Minibinder substitutions against an ATP synthase delta subunit

The starting design is a helical minibinder of 66 residues, set against a helical patch of ATP synthase subunit delta from Candidatus Cardinium hertigii. Nothing here has been tested at the bench: the structures and all changes in binding are computed.

Target sequence, possibly a single domain of the protein: MAEQVDKAVADYVRVFLTHVIQDGLLQPIYQEIIFLQNQFKEVPTLQHVLQNPTVFTAEKRRLLGLLYRSDTPPILKKFIDFLVNQRQASQLRAMLYAFEKAYHVYRGVQSVVLTTAVALPEDCVEKLMEKVKKRFSCKEIKLTQQIDPSVMGGYKLQIGTLQWDKTIKHSLYALQKHLVKGI

Starting binder sequence: MSSLARRLLERNPDLSPEERRLLRRIAEAAERNGGEEAAERRFRELASRGNPYEVLVAYLAWRRAA

Modelled complex:
């Protein structure tokens, strides 16, 4: 699930990532970020309570403290406490997503969403991912596969903010527009 | 009171009386009915009828220890 992020949140994540890298804590922080993302996914009520303006800042801080593990890095706890103090606890989920994206950009990993009408053979998927790696000069792919019969045939790739559409549906639209334009 | 519920309550001394009651109910469901799925089901039942913050505190306390 993609999270919306505002400009201030994105700036906080960039600053946090920089400090994490300088401190040599990138991997443990990344693992904790993924753990926290999973908590939001598995316990949807968590986001609802954090979004509720009638819940006090201290209560939100206490609730988030229950998510920490014994080995949660202190710099992450400080970052989360900062967000709560800025009355942005409701943005934590979006910040986790933004950090994950920034982490993969830093590591040279490209997020790719492949949408097809039916599941493709493994070797076809591998060939597509090698083309993506060459085209975008990335080292690794984090692949998400989706099945959507409405694409009718072919495939659709979303690569970061780009959408690469090789579906029959898109080709029919392109042809229709071409014919209208010629008149 | 189940032994799991007793241990969890001891590990979470800062819970309010209502939060302790809710934690006990979640922990007992988990112990009797096969763990995380049973606890989650009880959490949803309690959250639908009670204060979501209090139920969530209890559930996260259980979940952190489990």
């Amino acid at each position: 699930m993609a999270e919306q992020v505002d400009k201030a949140v994105a700036d906080y994540v960039r600053v946090f990532l920089t400090h994490v890298i300088q401190d040599g804590l990138l991997q443990p922080i990344y693992q904790e970020i993924i753990f926290l993302q999973n908590q939001f996914k598995e316990v949807p009520t968590l986001q609802h309570v954090l979004q509720n303006p009638t819940v006090f800042t201290a209560e939100k801080r206490r609730l988030l403290g229950l998510l920490y593990r014994s080995d949660t890095p202190p710099i992450l706890k400080k970052f989360i406490d900062f967000l709560v103090n800025q009355r942005q606890a409701s943005q934590l989920r979006a910040m986790l997503y933004a950090f994950e994206k920034a982490y993969h950009v830093y590591r040279g990993v490209q997020s790719v969403v492949l949408t097809t009408a039916v599941a493709l053979p493994e070797d076809c998927v591998e060939k597509l991912m090698e083309k993506v790696k060459k085209r975008f000069s990335c080292k690794e792919i984090k692949l998400t596969q989706q099945i959507d019969p409405s694409v009718m045939g072919g495939y659709k790739l979303q690569i970061g903010t780009l959408q690469w559409d090789k579906t029959i549906k898109h080709s029919l639209y392109a042809l229709q527009k071409h014919l209208v334009k010629g008149i | 009171m189940s032994s799991l519920a007793r241990r969890l309550l001891e590990r979470n001394p800062d819970l309010s009386p209502e939060e302790r009651r809710l934690l006990r109910r979640i922990a007992e469901a988990a112990e009797r009915n096969g763990g995380e799925e049973a606890a989650e089901r009880r959490f949803r039942e309690l959250a639908s009828r009670g204060n979501p913050y209090e139920v969530l505190v209890a559930y996260l306390a259980w979940r952190r220890a489990a």

The binder's fourth helix makes most of the contact. Its L56, V57 and L60 lie against a largely nonpolar surface formed by the target's T45, L46, V49, L63, L66 and L67. Binder F43, Y59 and R63 gather around target V43, with R63 also reaching the target's Q39 and E42. On another side, binder D14, E19 and Y53 make polar contacts with target R62.

Each mutant is made from, and compared with, the best design so far, called the template. Substitutions always refer to binder residues.

1. Q: Binder L15 sits in a loop and only grazes target R62. What does L15V do? A: It is predicted to be deleterious, and the template stays. Valine grazes R62 just as leucine did, so the contacts do not explain the loss. A side chain branched close to the backbone may suit this loop less well.

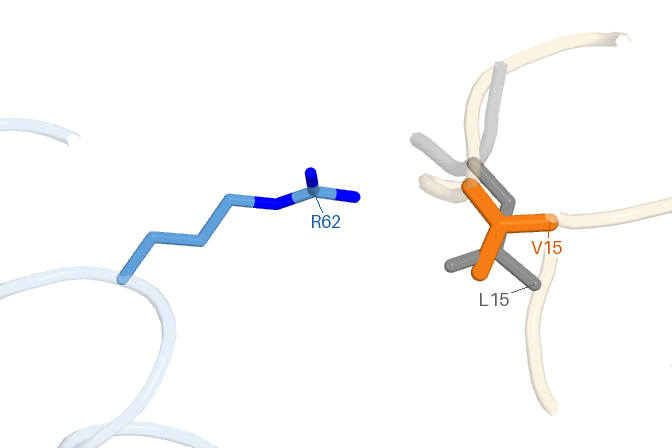
L15V beside target R62, with the old side chain in gray, the new one in orange and the target in blue. Dashes in these pictures mark polar contacts in a single prediction; the text follows the consensus of the predictions, so the two can differ.

2. Q: How does a mutant with E19Q, V57I, L60I and R64V fare? In the template, E19 forms a salt bridge with target R62, V57 rests on target L66, L60 meets target L63, L66 and L67, and R64 brushes target G65, L66 and Y68. A: The predicted loss is large, and the mutant cannot be placed reliably on the target. Glutamine removes a charge, while the isoleucines reshape the nonpolar face. Either could matter, but the substitutions cannot be judged separately.

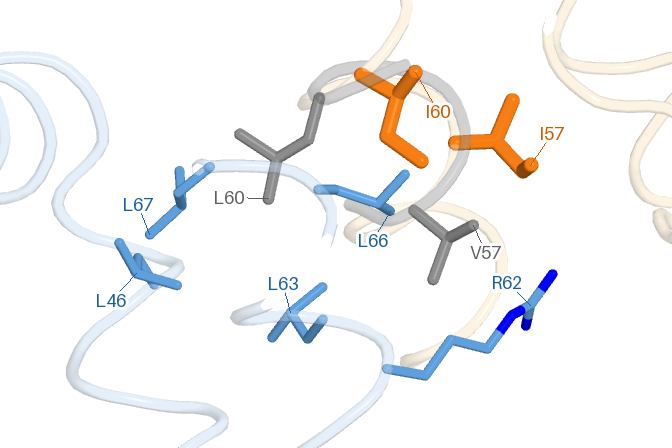
L60I and V57I laid onto the template's pose, with target L46, R62, L63, L66 and L67.

3. Q: What happens when E19L alone replaces the second-helix glutamate that pairs with target R62? A: The mutant underperforms badly in silico, with no dependable binding arrangement. Leucine can neither balance the arginine's charge nor accept its hydrogen bonds. Since nothing else changes, the salt bridge is probably an important anchor.

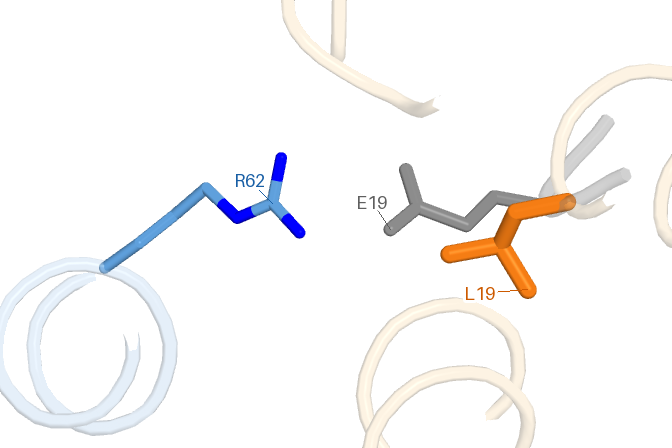
E19L with target R62.

4. Q: Y59, on the binder's fourth helix, leans against target V43. What follows from Y59V? A: A large predicted loss follows, and the position of the binder becomes uncertain. Valine is nonpolar but much shorter than tyrosine, and less at home in a helix. The ring's reach may be needed to cover V43, or to brace the neighbouring binder side chains.

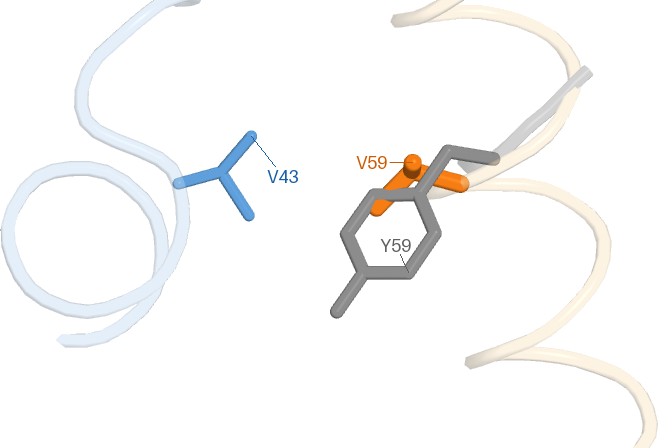
Y59V with target V43.

5. Q: What is the effect of combining L15V, E40A, L56Q and Y59S? L15 and E40 lie at the fringe, near target R62 and E42 respectively. L56 nestles among target T45, L46, V49 and L63, and Y59 covers target V43. A: The combination is predicted to be strongly deleterious, and no trustworthy complex emerges. Glutamine would bring a polar amide into the middle of the nonpolar patch, and serine would leave V43 less covered. Both are plausible causes, though neither is isolated, and L15V is already unfavorable alone.

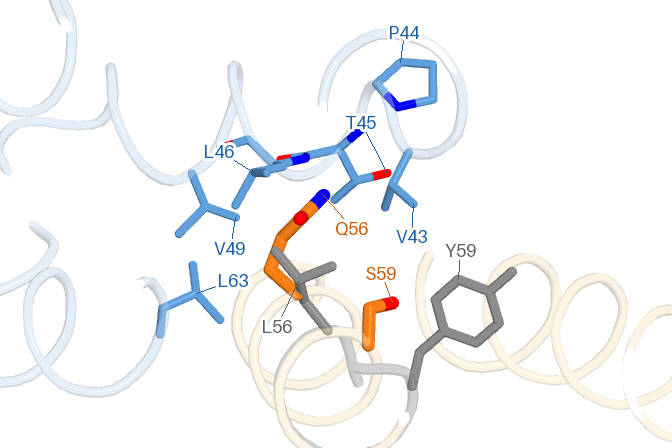
L56Q and Y59S laid onto the template's pose, with target V43, P44, T45, L46, V49 and L63.

6. Q: How do E40K, Y53R, L56I and R63S perform together? E40 skims target E42, Y53 lies against target E59 and hydrogen-bonds to target R62, and L56 fills the central patch. Binder R63 hydrogen-bonds to target Q39, pairs with target E42 and touches target V43. A: They underperform by a wide margin in silico, leaving the docking unresolved. Serine is too short to reproduce the contacts of R63, and an arginine at 53 could repel target R62. The individual contributions remain unknown.

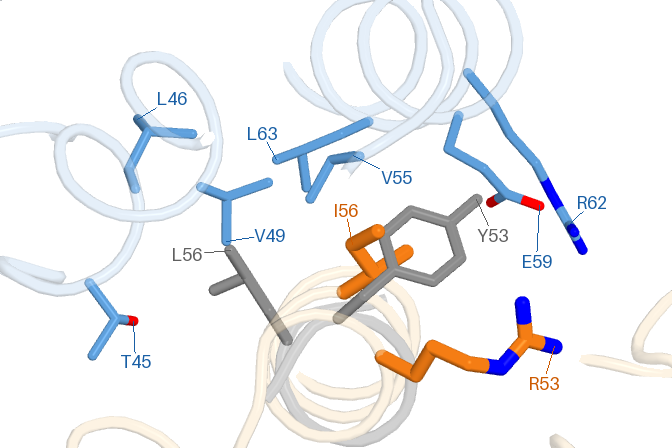
L56I and Y53R with target T45, L46, V49, V55, E59, R62 and L63.

7. Q: P52, at the start of the binder's fourth helix, makes only glancing contact with target T45 and V49. What does P52E bring? A: It brings a predicted gain, and this mutant becomes the template. The glutamate lies along target T45, H48 and V49 and hydrogen-bonds to H48. Its neighbour, binder Y53, gains contact with target V55 and a hydrogen bond to the backbone of target E59. The longer, flexible side chain probably lets this end of the helix settle more closely, and a negative charge generally suits a helix's first turn.

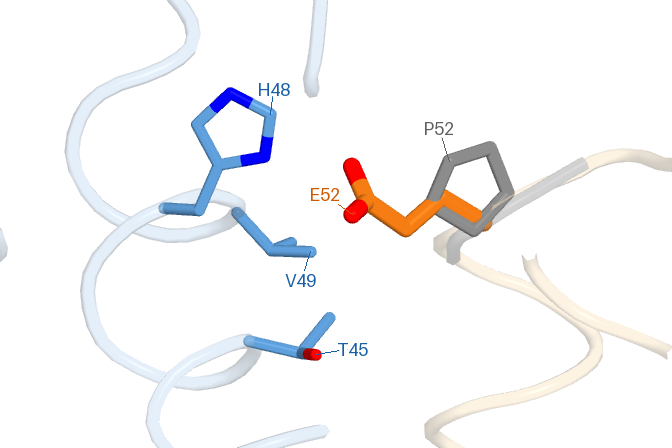
P52E with target T45, H48 and V49.

8. Q: Binder V57 rests against target L66. How does V57R compare with the template? A: It is predicted to be highly deleterious, with no clear placement on the target. Arginine puts a long, charged side chain where a compact one met leucine, and target R62 is close by. Crowding, burial of charge and repulsion are all possible reasons.

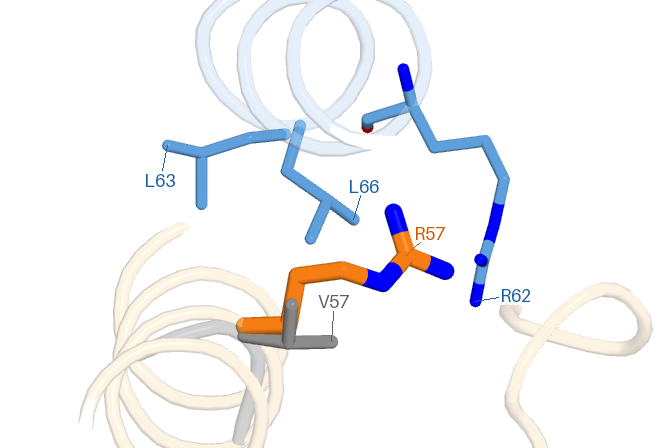
V57R with target R62, L63 and L66.

9. Q: What comes of L15I, E40Q, F43Y and E52I in one mutant? L15 and E40 are marginal to target R62 and E42, binder F43 contacts target V43 and T45, and E52 lies along target T45, H48 and V49. A: The result is a large predicted loss, and the modelled complex is unreliable. Isoleucine cannot make the hydrogen bond to H48, and tyrosine adds a hydroxyl that may be hard to accommodate. Which change matters most cannot be told.

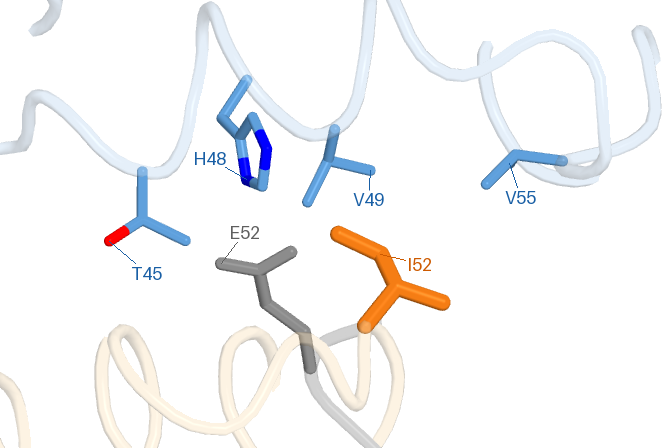
E52I laid onto the template's pose, with target T45, H48, V49 and V55.

10. Q: What do D14N, E52G, V57A and R63E do jointly? D14 has a backbone hydrogen bond with target R62, E52 meets target T45, H48 and V49, V57 touches target L66, and binder R63 engages target Q39, E42 and V43. A: In silico, the mutant underperforms severely and finds no convincing seat. Glycine and alanine strip away contact surface, while glutamate at 63 would face target E42 with a like charge. The damage may well be shared.

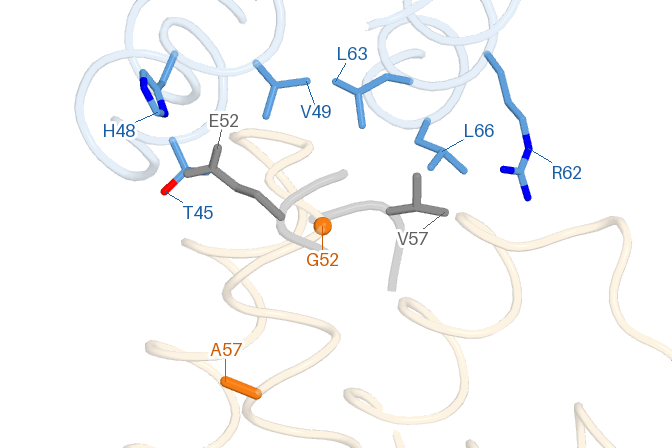
E52G and V57A laid onto the template's pose, with target T45, H48, V49, R62, L63 and L66.

11. Q: A38, in the binder's third helix, has no lasting contact with the target. What does A38G change? A: It is predicted to be neutral, and the template is kept. Glycine makes no steady contact either. Although it usually weakens a helix, it seems to be tolerated at this spot away from the interface.

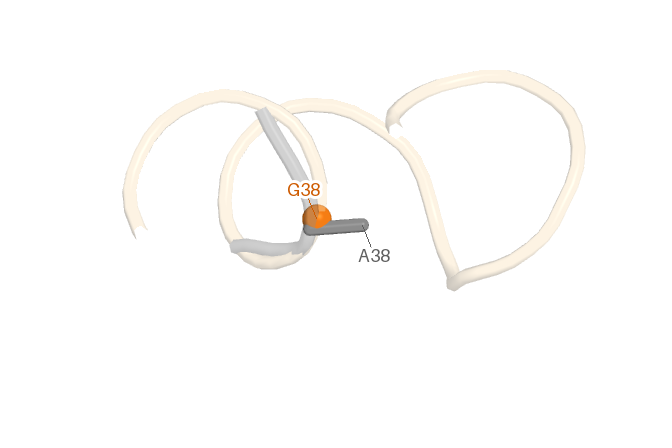
A38G, with no target residue near enough to draw.

12. Q: Where do L15I, S16L, E19I and R63A leave the design? Loop residues L15 and S16 graze target R62, E19 pairs with it, and binder R63 reaches target Q39, E42 and V43. A: They produce a steep predicted loss, without a credible bound structure. The charged partners of both target R62 and target E42 are gone. That fits the result for E19L, but it does not show how much R63A costs by itself.

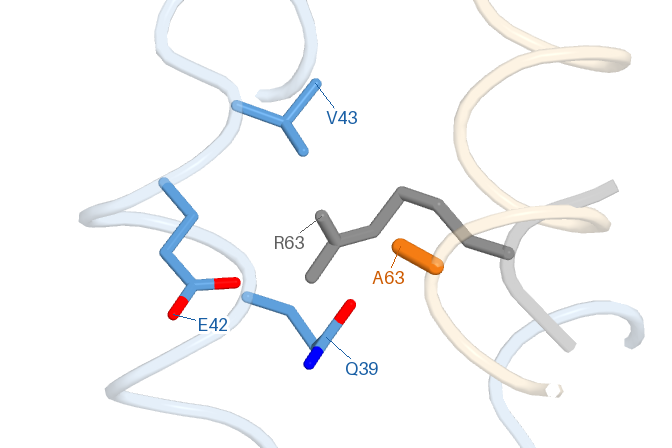
R63A with target Q39, E42 and V43.

13. Q: How does the set L15I, E19K, F43L and L60A fare? L15 skims target R62 and E19 forms the salt bridge to it. F43 touches target V43 and T45, while L60 sits against target L63, L66 and L67. A: The set is predicted to be very deleterious, and how it would dock is unclear. Lysine would turn attraction to R62 into repulsion, and alanine would leave a gap over the target's leucines. Either could account for the result.

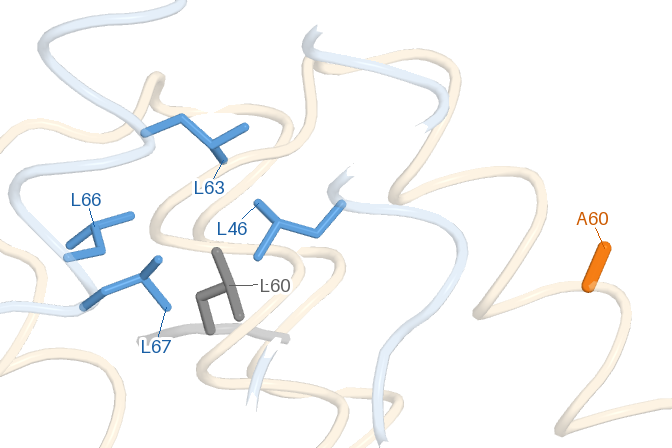
L60A laid onto the template's pose, with target L46, L63, L66 and L67.

14. Q: What happens with S16D, A38G, A47L and E54R? S16 just brushes target R62, and A38, A47 and E54 make no steady contact with the target. A: The mutant outperforms the template in silico and replaces it, carrying all four substitutions forward. L47, on the third helix, now reaches target T45, and binder R64 settles against target L66. D16, G38 and R54 have no lasting target contacts. Leucine may help by extending the nonpolar face, but it is not tested alone, and the others could act through the binder's fold or charge.

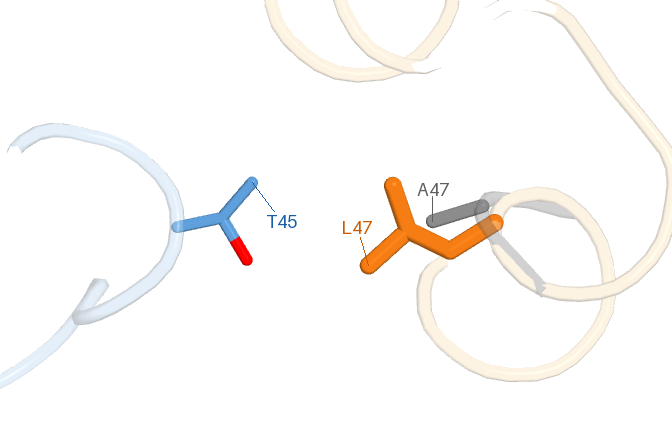
A47L with target T45.

15. Q: Binder R42, on the third helix, makes no regular contact with the target. What does the charge reversal R42E do? A: The mutant performs about as well as the template in silico and is not adopted. The glutamate also stays clear of the target, which probably explains why the sign of the charge matters so little here.

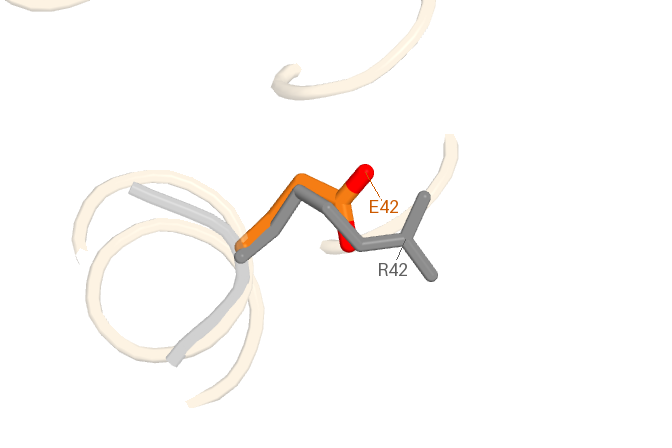
R42E, with no target residue within drawing range.

16. Q: Binder R44, on the same helix, likewise has no steady partner on the target. What about R44Q? A: There is a predicted loss, so the template stands. Glutamine makes no steady contact itself, but neighbouring F43 loses its hold on target V43 and T45. Binder E36 also no longer sits near the like charge of target E42, a relief that evidently does not compensate. R44 may help to position the third helix.

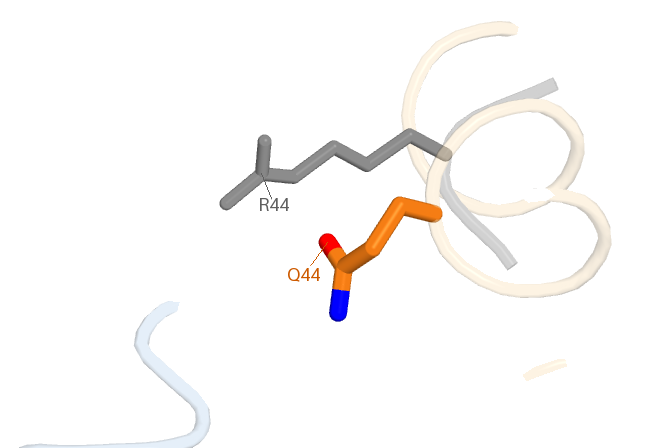
R44Q, with no target residue close enough to show.

17. Q: In the current template, binder E52 lies against target T45 and V49. What is the effect of E52Y? A: It is predicted to be deleterious and is set aside. Tyrosine still touches T45 and V49, but binder F43 loses its contact with T45. The bulky ring may disturb the fit around that threonine, and the negative charge at the start of the helix is lost too.

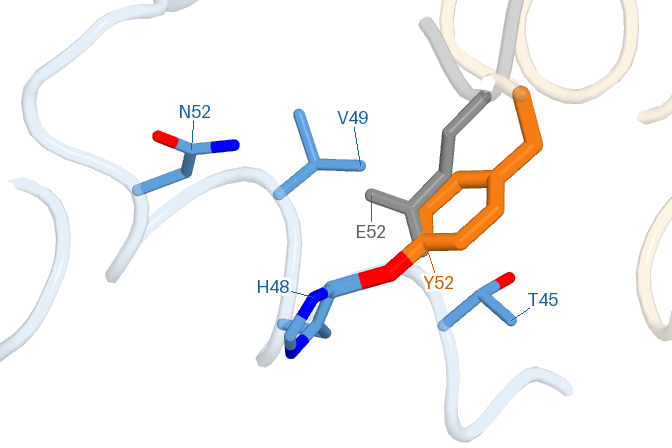
E52Y with target T45, H48, V49 and N52.

The best design overall is the mutant from trial 14, which differs from the start by S16D, A38G, A47L, P52E and E54R. It far outperforms the starting design in silico, and its interface is modelled with confidence.

Final binder sequence: MSSLARRLLERNPDLDPEERRLLRRIAEAAERNGGEEGAERRFRELLSRGNEYRVLVAYLAWRRAA

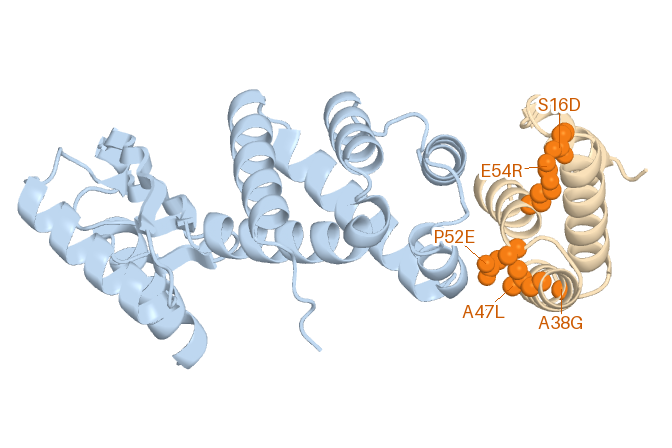
The whole final complex, with the target in pale blue, the binder in pale orange and the side chains that differ from the start as orange spheres.

The predictions favor a binder that covers the target's T45, L46, V49, L63, L66 and L67 with well-fitted nonpolar side chains. Leucines at binder positions 56 and 60 form the center, although they are changed only in combinations. Compact valine is favored over arginine at 57, and tyrosine over valine at 59. F43 and L47 extend the face over target V43 and T45.

Around this core, the predictions favor complementary polar groups: glutamate at 19 for target R62, Y53 against target E59 and, on less direct evidence, arginine at 63 for target Q39 and E42. At 52, glutamate is preferred to proline or tyrosine. Its hydrogen bond to target H48 is absent from the final model, so that bond is unlikely to be the whole reason.

The changes to avoid, by these predictions, are removing the acid at 19, putting a long charged side chain at 57 and shrinking the ring at 59. Binder positions 38 and 42 tolerate the substitutions tried, but L15 and R44 are best kept despite having little or no contact with the target.